# Mutating a nanobody against a RAMA domain

A tryptophan on a helix, with leucines nearby and polar loops alongside, marks this site on a RAMA domain-containing protein from Alphaproteobacteria. The binder is a nanobody (VHH). All structures and binding outcomes here are computed, not measured in a laboratory.

Target sequence: MLRPGEVLTSVNGKAAKVRADGTLVADGVNGSIHQVGAALEGAPSCNGWTYWCFRRDGRVVPIDVLRQQLRAEMAERPG

Starting nanobody: EVQLVESGGGLVQTGDSLRLSCAASGSTIDFYSVAWFRQAPGKQRELVARVDIDGGINYADFAKVRFTISRDTAKQTVYLQMSSLRPEDTAVYYCAVYNIVAGYWGQGTQVTVSS

Predicted structure:
Amino acid sequence: MLRPGEVLTSVNGKAAKVRADGTLVADGVNGSIHQVGAALEGAPSCNGWTYWCFRRDGRVVPIDVLRQQLRAEMAERPG
Amino acid sequence: EVQLVESGGGLVQTGDSLRLSCAASGSTIDFYSVAWFRQAPGKQRELVARVDIDGGINYADFAKVRFTISRDTAKQTVYLQMSSLRPEDTAVYYCAVYNIVAGYWGQGTQVTVSS
């Protein structure tokens, strides 16, 4: 999972900082990964899972990989 | 910090309906994805249904027709409406909430469906 304060980027060169509650903040805008992406693009909606990226192993990848990893971890979590 | 408490489980018969509830406290779950998982004895835990933050919903194949996930933000509660229950639905059902930073689980509620 991401840490609070981590910076996410988009292919359009937008950036946002991760907050402790899993929301993002960017220059006067805060909200969910979807809301902040939509606001920065001036769009009615945004799929934040594929819009926002982070660096992993020297590559820039969508945060959607974290959603997939979380699904796997939750399925294997001991009770 | 989020605490989750599931309720609404019990012993029912094949064909019955049952609604599970998951009450959240501590912090709001408004900016979390929410999900139900289940685990039958001797089996791996499996996804039942999920609601993304933006309201996108996904169901496991076995749940698509018979189960409905919903949330009530005013009550900070997640629901799983189950219909046409079958013996193979017997399991402990777990509520979970998660985002890109953290995830939390409830302790589970037992559902037992007799033939």

Numbering is sequential along each chain, not by an antibody scheme. Each candidate is made from, and compared with, the best design so far, called the parent.

## I100→D

Is I100→D likely to gain or lose affinity for the target?

Result: It is predicted to lose a great deal. In the parent, I100 of CDR3 rests against target L2, V18 and W49 and forms a backbone hydrogen bond with L2. The candidate has no reliable placement, probably because burying a charge among these nonpolar residues is costly.

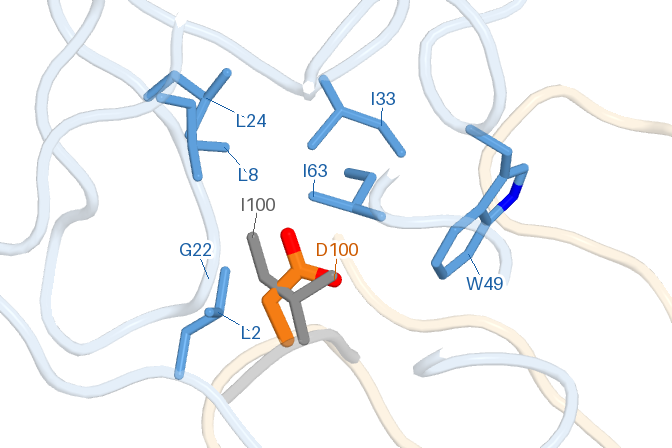
I100→D laid onto the parent's pose near target L2, I33 and W49, with the old side chain gray, the new one orange and target residues blue. In every panel, a dashed line is a polar contact in that particular model; a bond that most other predictions lack is treated as absent in the text.

## I100→T

Is I100→T likely to make the binder stickier?

Result: No, it is likely less sticky, and its pose is uncertain. Threonine keeps isoleucine's branching but is shorter and polar, so it presumably fills the space by target L2, V18 and W49 less well.

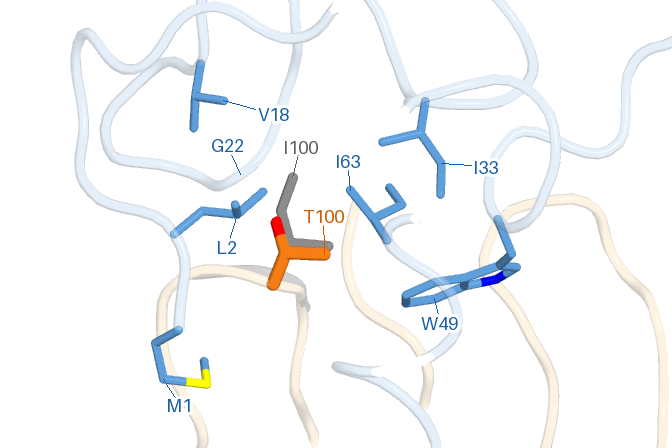
I100→T with target L2, V18 and W49.

## Y98→F

Does Y98→F send binding up, down or leave it flat?

Result: Flat, by prediction. Y98 in CDR3 lies against target L70 and M74. Phenylalanine keeps L70 and trades M74 for W49 and R67, while binder W105 loses target R77. The hydroxyl appears dispensable, and the parent stays.

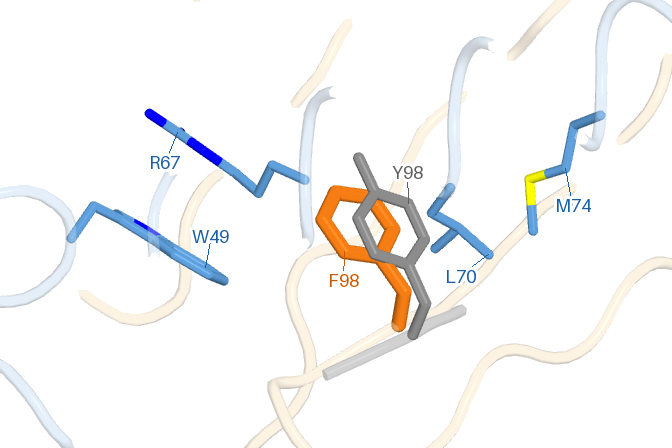
Y98→F with target W49, R67, L70 and M74.

## I100→Y

Would I100→Y be preferred over the parent for engaging the target?

Result: No, the parent is expected to bind better. The candidate cannot be placed with confidence. A large ring ending in a hydroxyl may fit poorly where isoleucine nestles against target L2, V18 and W49.

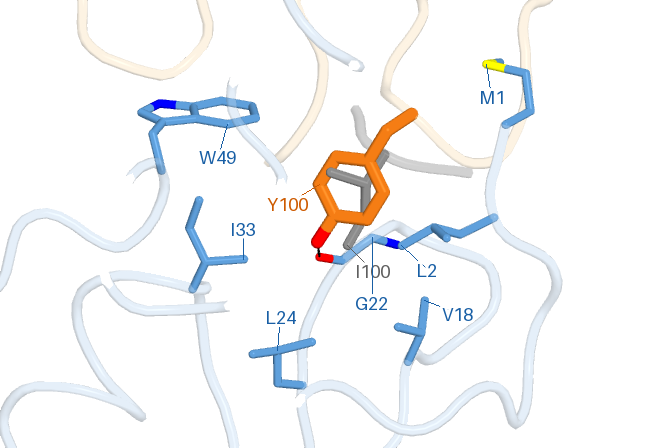
I100→Y with target L2, V18 and W49.

## D52→E

What verdict would you give D52→E?

Result: Neutral; modelled binding is flat. D52 in CDR2 hydrogen-bonds to target H34, whereas the longer glutamate forms a salt bridge with target R71. Binder I53 also loses H34, and binder W105 loses R77. Gains and losses seem to cancel, and the mutation is dropped.

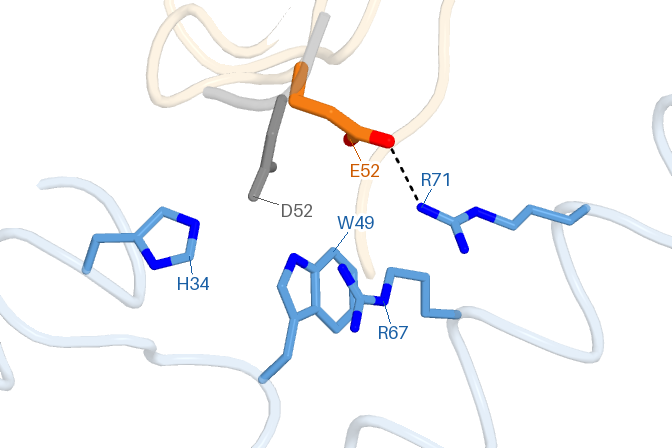
D52→E with target H34 and R71.

## D54→S and N99→Q

How do D54→S and N99→Q together alter recognition of the target?

Result: Predicted recognition worsens sharply. In the parent, D54 of CDR2 touches target H34, and N99 of CDR3 hydrogen-bonds to the backbone of target D21. No dependable pose remains. Shortening the first or lengthening the second could disturb these contacts, but their effects cannot be separated.

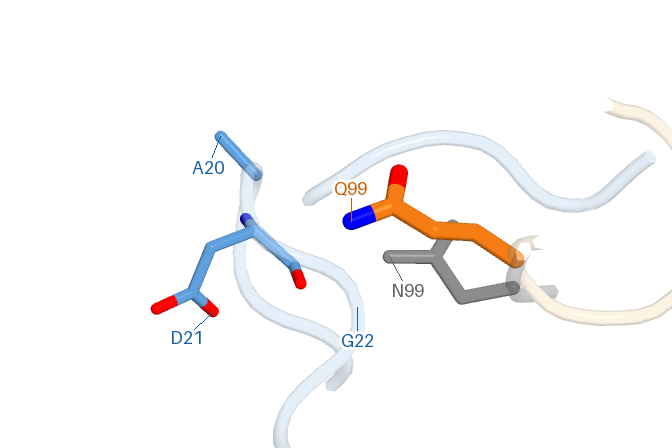
N99→Q laid onto the parent's pose beside target A20, D21 and G22.

## S33→H

Is S33→H likely to gain or lose affinity?

Result: It is likely to lose heavily. S33 in CDR1 only grazes target W49, and the histidine candidate finds no convincing pose. The ring may need more room than this position offers.

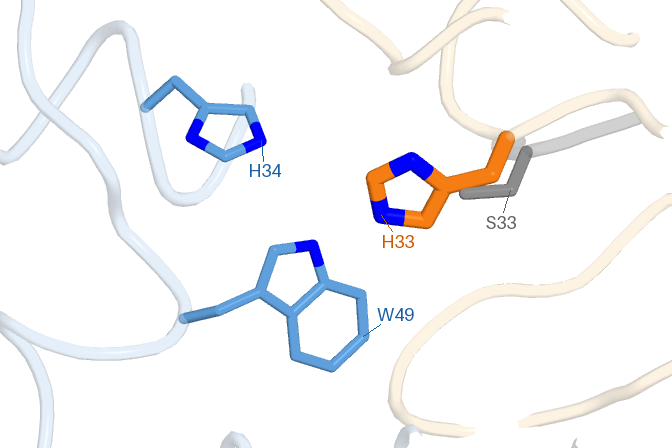
S33→H with target H34 and W49.

## I53→V

Should I53→V make the binder stickier?

Result: No, it is likely unchanged, so the parent stands. I53 in CDR2 contacts target S32 and H34, and the smaller valine keeps only S32. In the framework, W105 loses target R77, but R45 gains target R77 and P78, and A96 gains target M74, which may compensate.

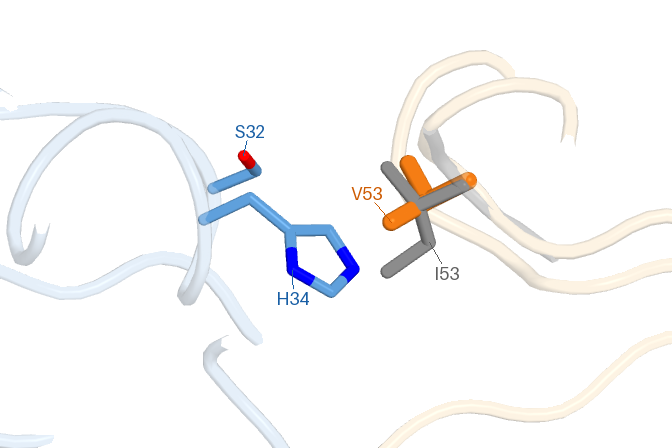
I53→V with target S32 and H34.

## F31→I

Up, down or flat: how does F31→I affect binding?

Result: Computed binding is flat. F31 in CDR1 covers target T23 and S32, while isoleucine covers D21 and T23. Binder R45 adds a hydrogen bond to the backbone of target R77. A ring seems unnecessary here, though F31 is retained.

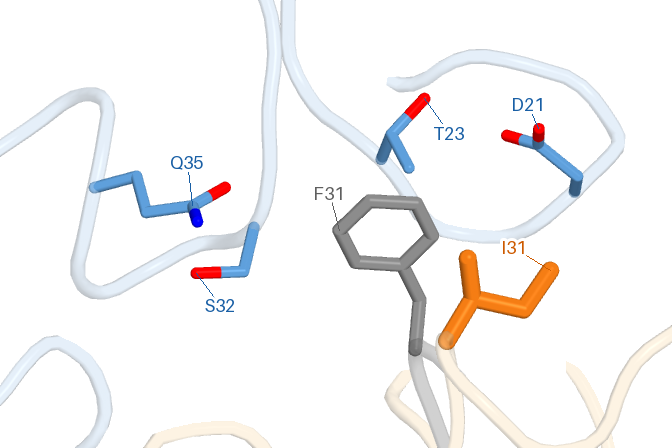
F31→I with target D21, T23 and S32.

## G56→D and Y98→R

Would the candidate with G56→D and Y98→R be preferred over the parent?

Result: Yes, it is predicted to bind better and becomes the parent. Position 56 in CDR2 has no lasting contact before or after. R98 keeps tyrosine's packing against target L70 and M74 and adds a salt bridge to target E73, pairing a nonpolar stem with a charged tip.

The pose also shifts. Binder Y32, R50 and I53 gain target D21, M74 and W49 respectively, and R50 escapes the like charge of target R71. Binder R45 loses target A75, and I53 loses H34. The salt bridge is a plausible contributor, but neither mutation is tested alone.

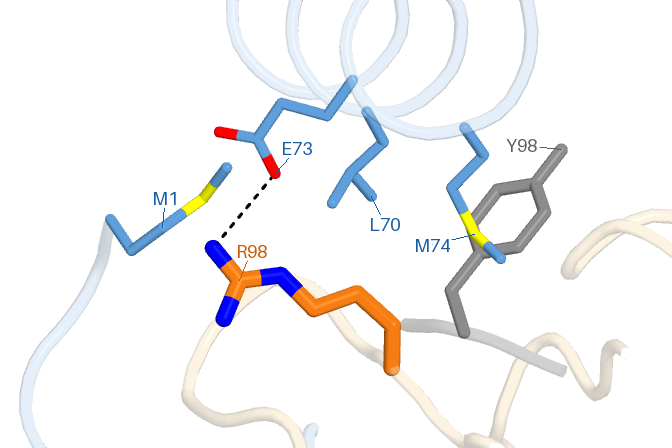
Y98→R with target L70, E73 and M74.

## F31→Y

What is the verdict on F31→Y?

Result: Neutral, with predicted binding level. Both rings lie against target T23 and S32, and the added hydroxyl finds no evident partner. The parent keeps F31.

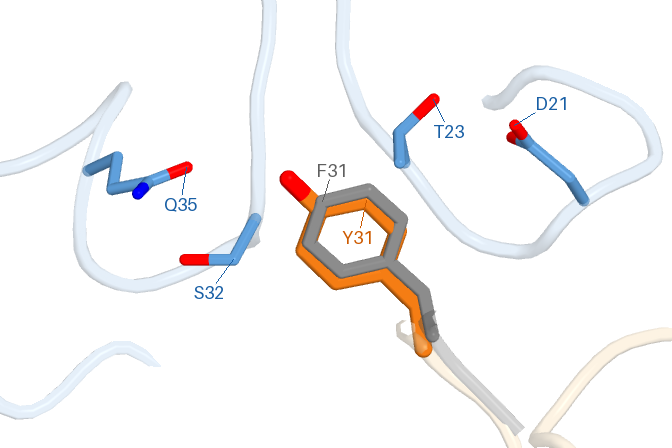
F31→Y with target T23 and S32.

## D52→P

How does D52→P change the way the binder recognises the target?

Result: Modelled recognition becomes much worse, with no trustworthy pose. D52 now only brushes target R71, so lost contact explains little. Since glutamate is tolerated in the earlier pose, proline may distort the CDR2 backbone, or the negative charge may matter.

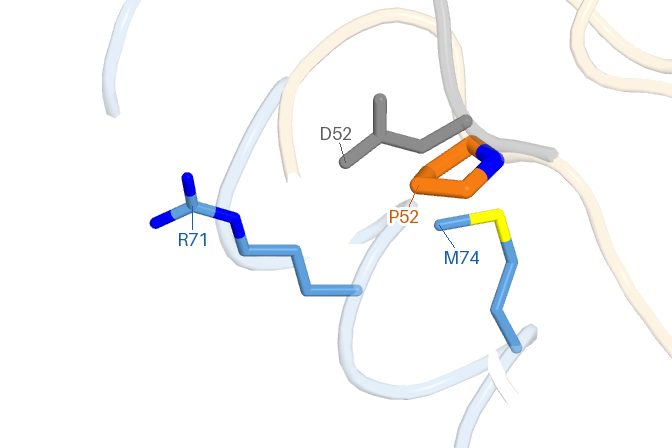
D52→P with target R71 and M74.

## R50→S and I100→L

Are R50→S and I100→L together likely to gain or lose affinity?

Result: Likely neither, and both are left behind. Serine in CDR2 gives up R50's contact with target M74. L100 reproduces isoleucine's current packing on target L2, W49 and L66 and its backbone bond to L2. Leucine thus looks acceptable, though opposing effects could be hidden in the pair.

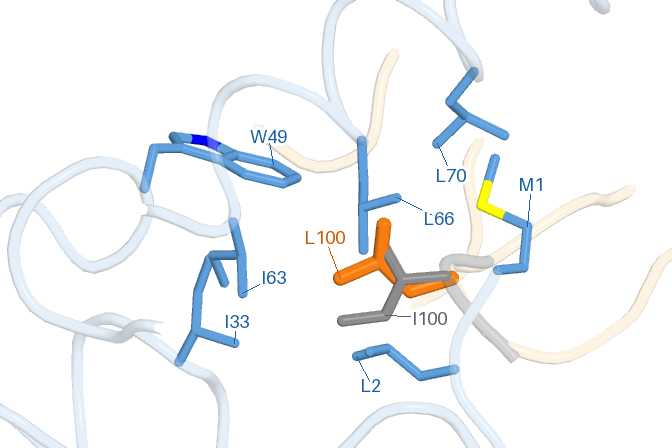
I100→L with target L2, W49 and L66.

## R50→L

Is R50→L likely to make the binder stickier?

Result: Yes, likely stickier, and this candidate is the new parent. Leucine keeps the contact with target M74. Nearby, binder I53 gains target R67 and L70, and binder D54 exchanges a hydrogen bond to target H34 for a salt bridge with R71. Removing a positive charge while preserving nonpolar packing may let CDR2 settle against this arginine-bearing helix. Serine, tried only in a pair, does not preserve that packing.

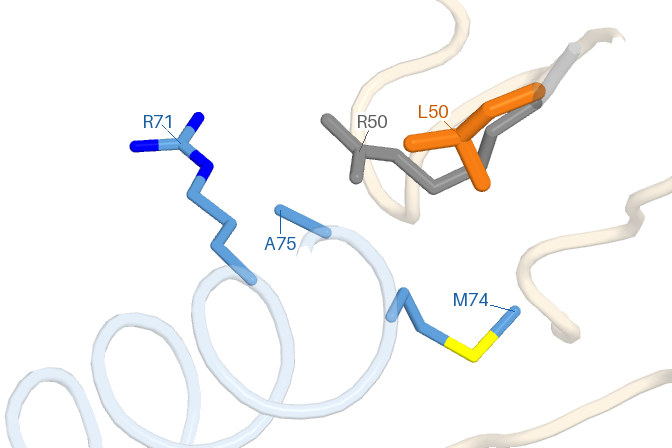
R50→L with target R71, M74 and A75.

## S33→T

Does S33→T move binding up, down or not at all?

Result: It is predicted to stay flat, so S33 remains. Serine now scarcely reaches target M74, whereas threonine's extra methyl lets it pack there. Binder V101 gains target V18, but I53 loses R67 and L70, and D54 switches from R71 back to H34. These changes appear to balance.

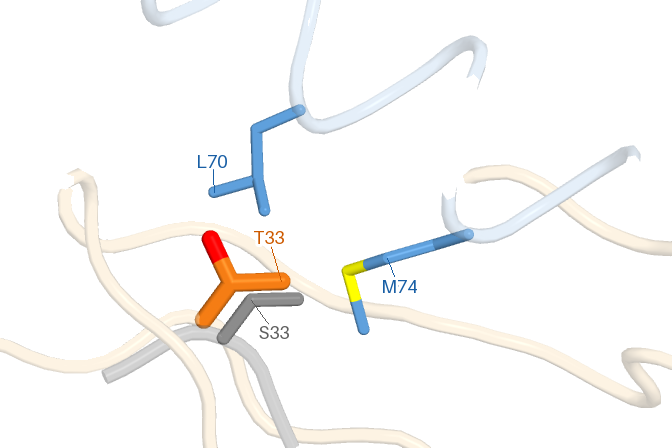
S33→T with target L70 and M74.

## A102→G

Would A102→G be preferred over the parent?

Result: Yes, it is expected to bind better and is kept. A102 in CDR3 makes slight contact with target A20, and glycine has no steady partner. These contacts do not explain the gain, although glycine might let the loop bend more comfortably.

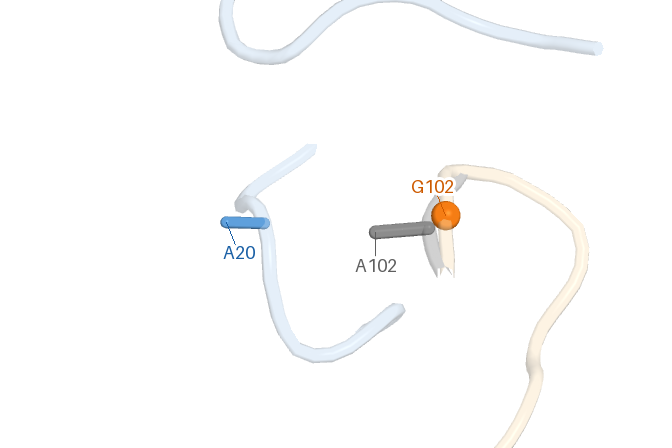
A102→G beside target A20.

## The resulting design

The best design carries R50→L, G56→D, Y98→R and A102→G. It is predicted to bind far better than the starting nanobody, with moderate confidence in the modelled interface.

Final nanobody: EVQLVESGGGLVQTGDSLRLSCAASGSTIDFYSVAWFRQAPGKQRELVALVDIDGDINYADFAKVRFTISRDTAKQTVYLQMSSLRPEDTAVYYCAVRNIVGGYWGQGTQVTVSS

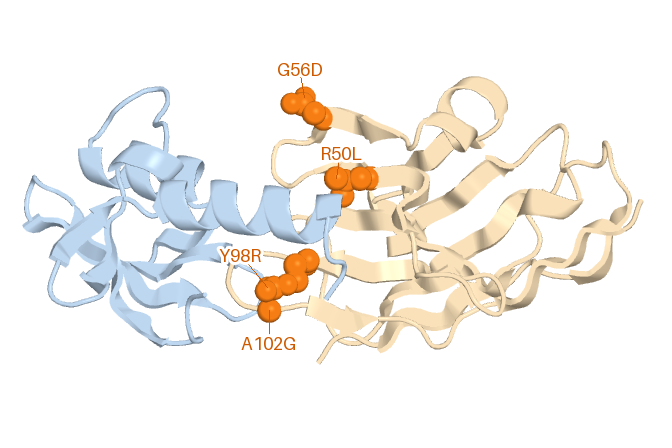
The final complex, with the target pale blue, the binder pale orange and side chains that differ from the start as orange spheres.

## What this target wants

The predictions favor a medium-sized aliphatic side chain at binder position 100, against target M1, L2, W49 and L66, with a backbone hydrogen bond to L2. Beside it, binder N99 bonds to the backbone of target A20 and D21, and glycine is preferred to alanine at 102.

Along the target helix bearing L70 and M74, they favor nonpolar packing with complementary charges. Binder L50 meets M74, and I53 meets W49, R67 and L70. Binder R98, introduced together with D56, spans L70 and M74 and pairs with E73, while binder D54 pairs with R67 and R71. Framework F37, R45 and W105 extend the interface to target P78.

Binder position 31 accepts phenylalanine, tyrosine or isoleucine, and 33 appears to need a small residue. The predictions argue against aspartate, threonine or tyrosine at 100, histidine at 33, proline at 52, and the combination of D54→S with N99→Q.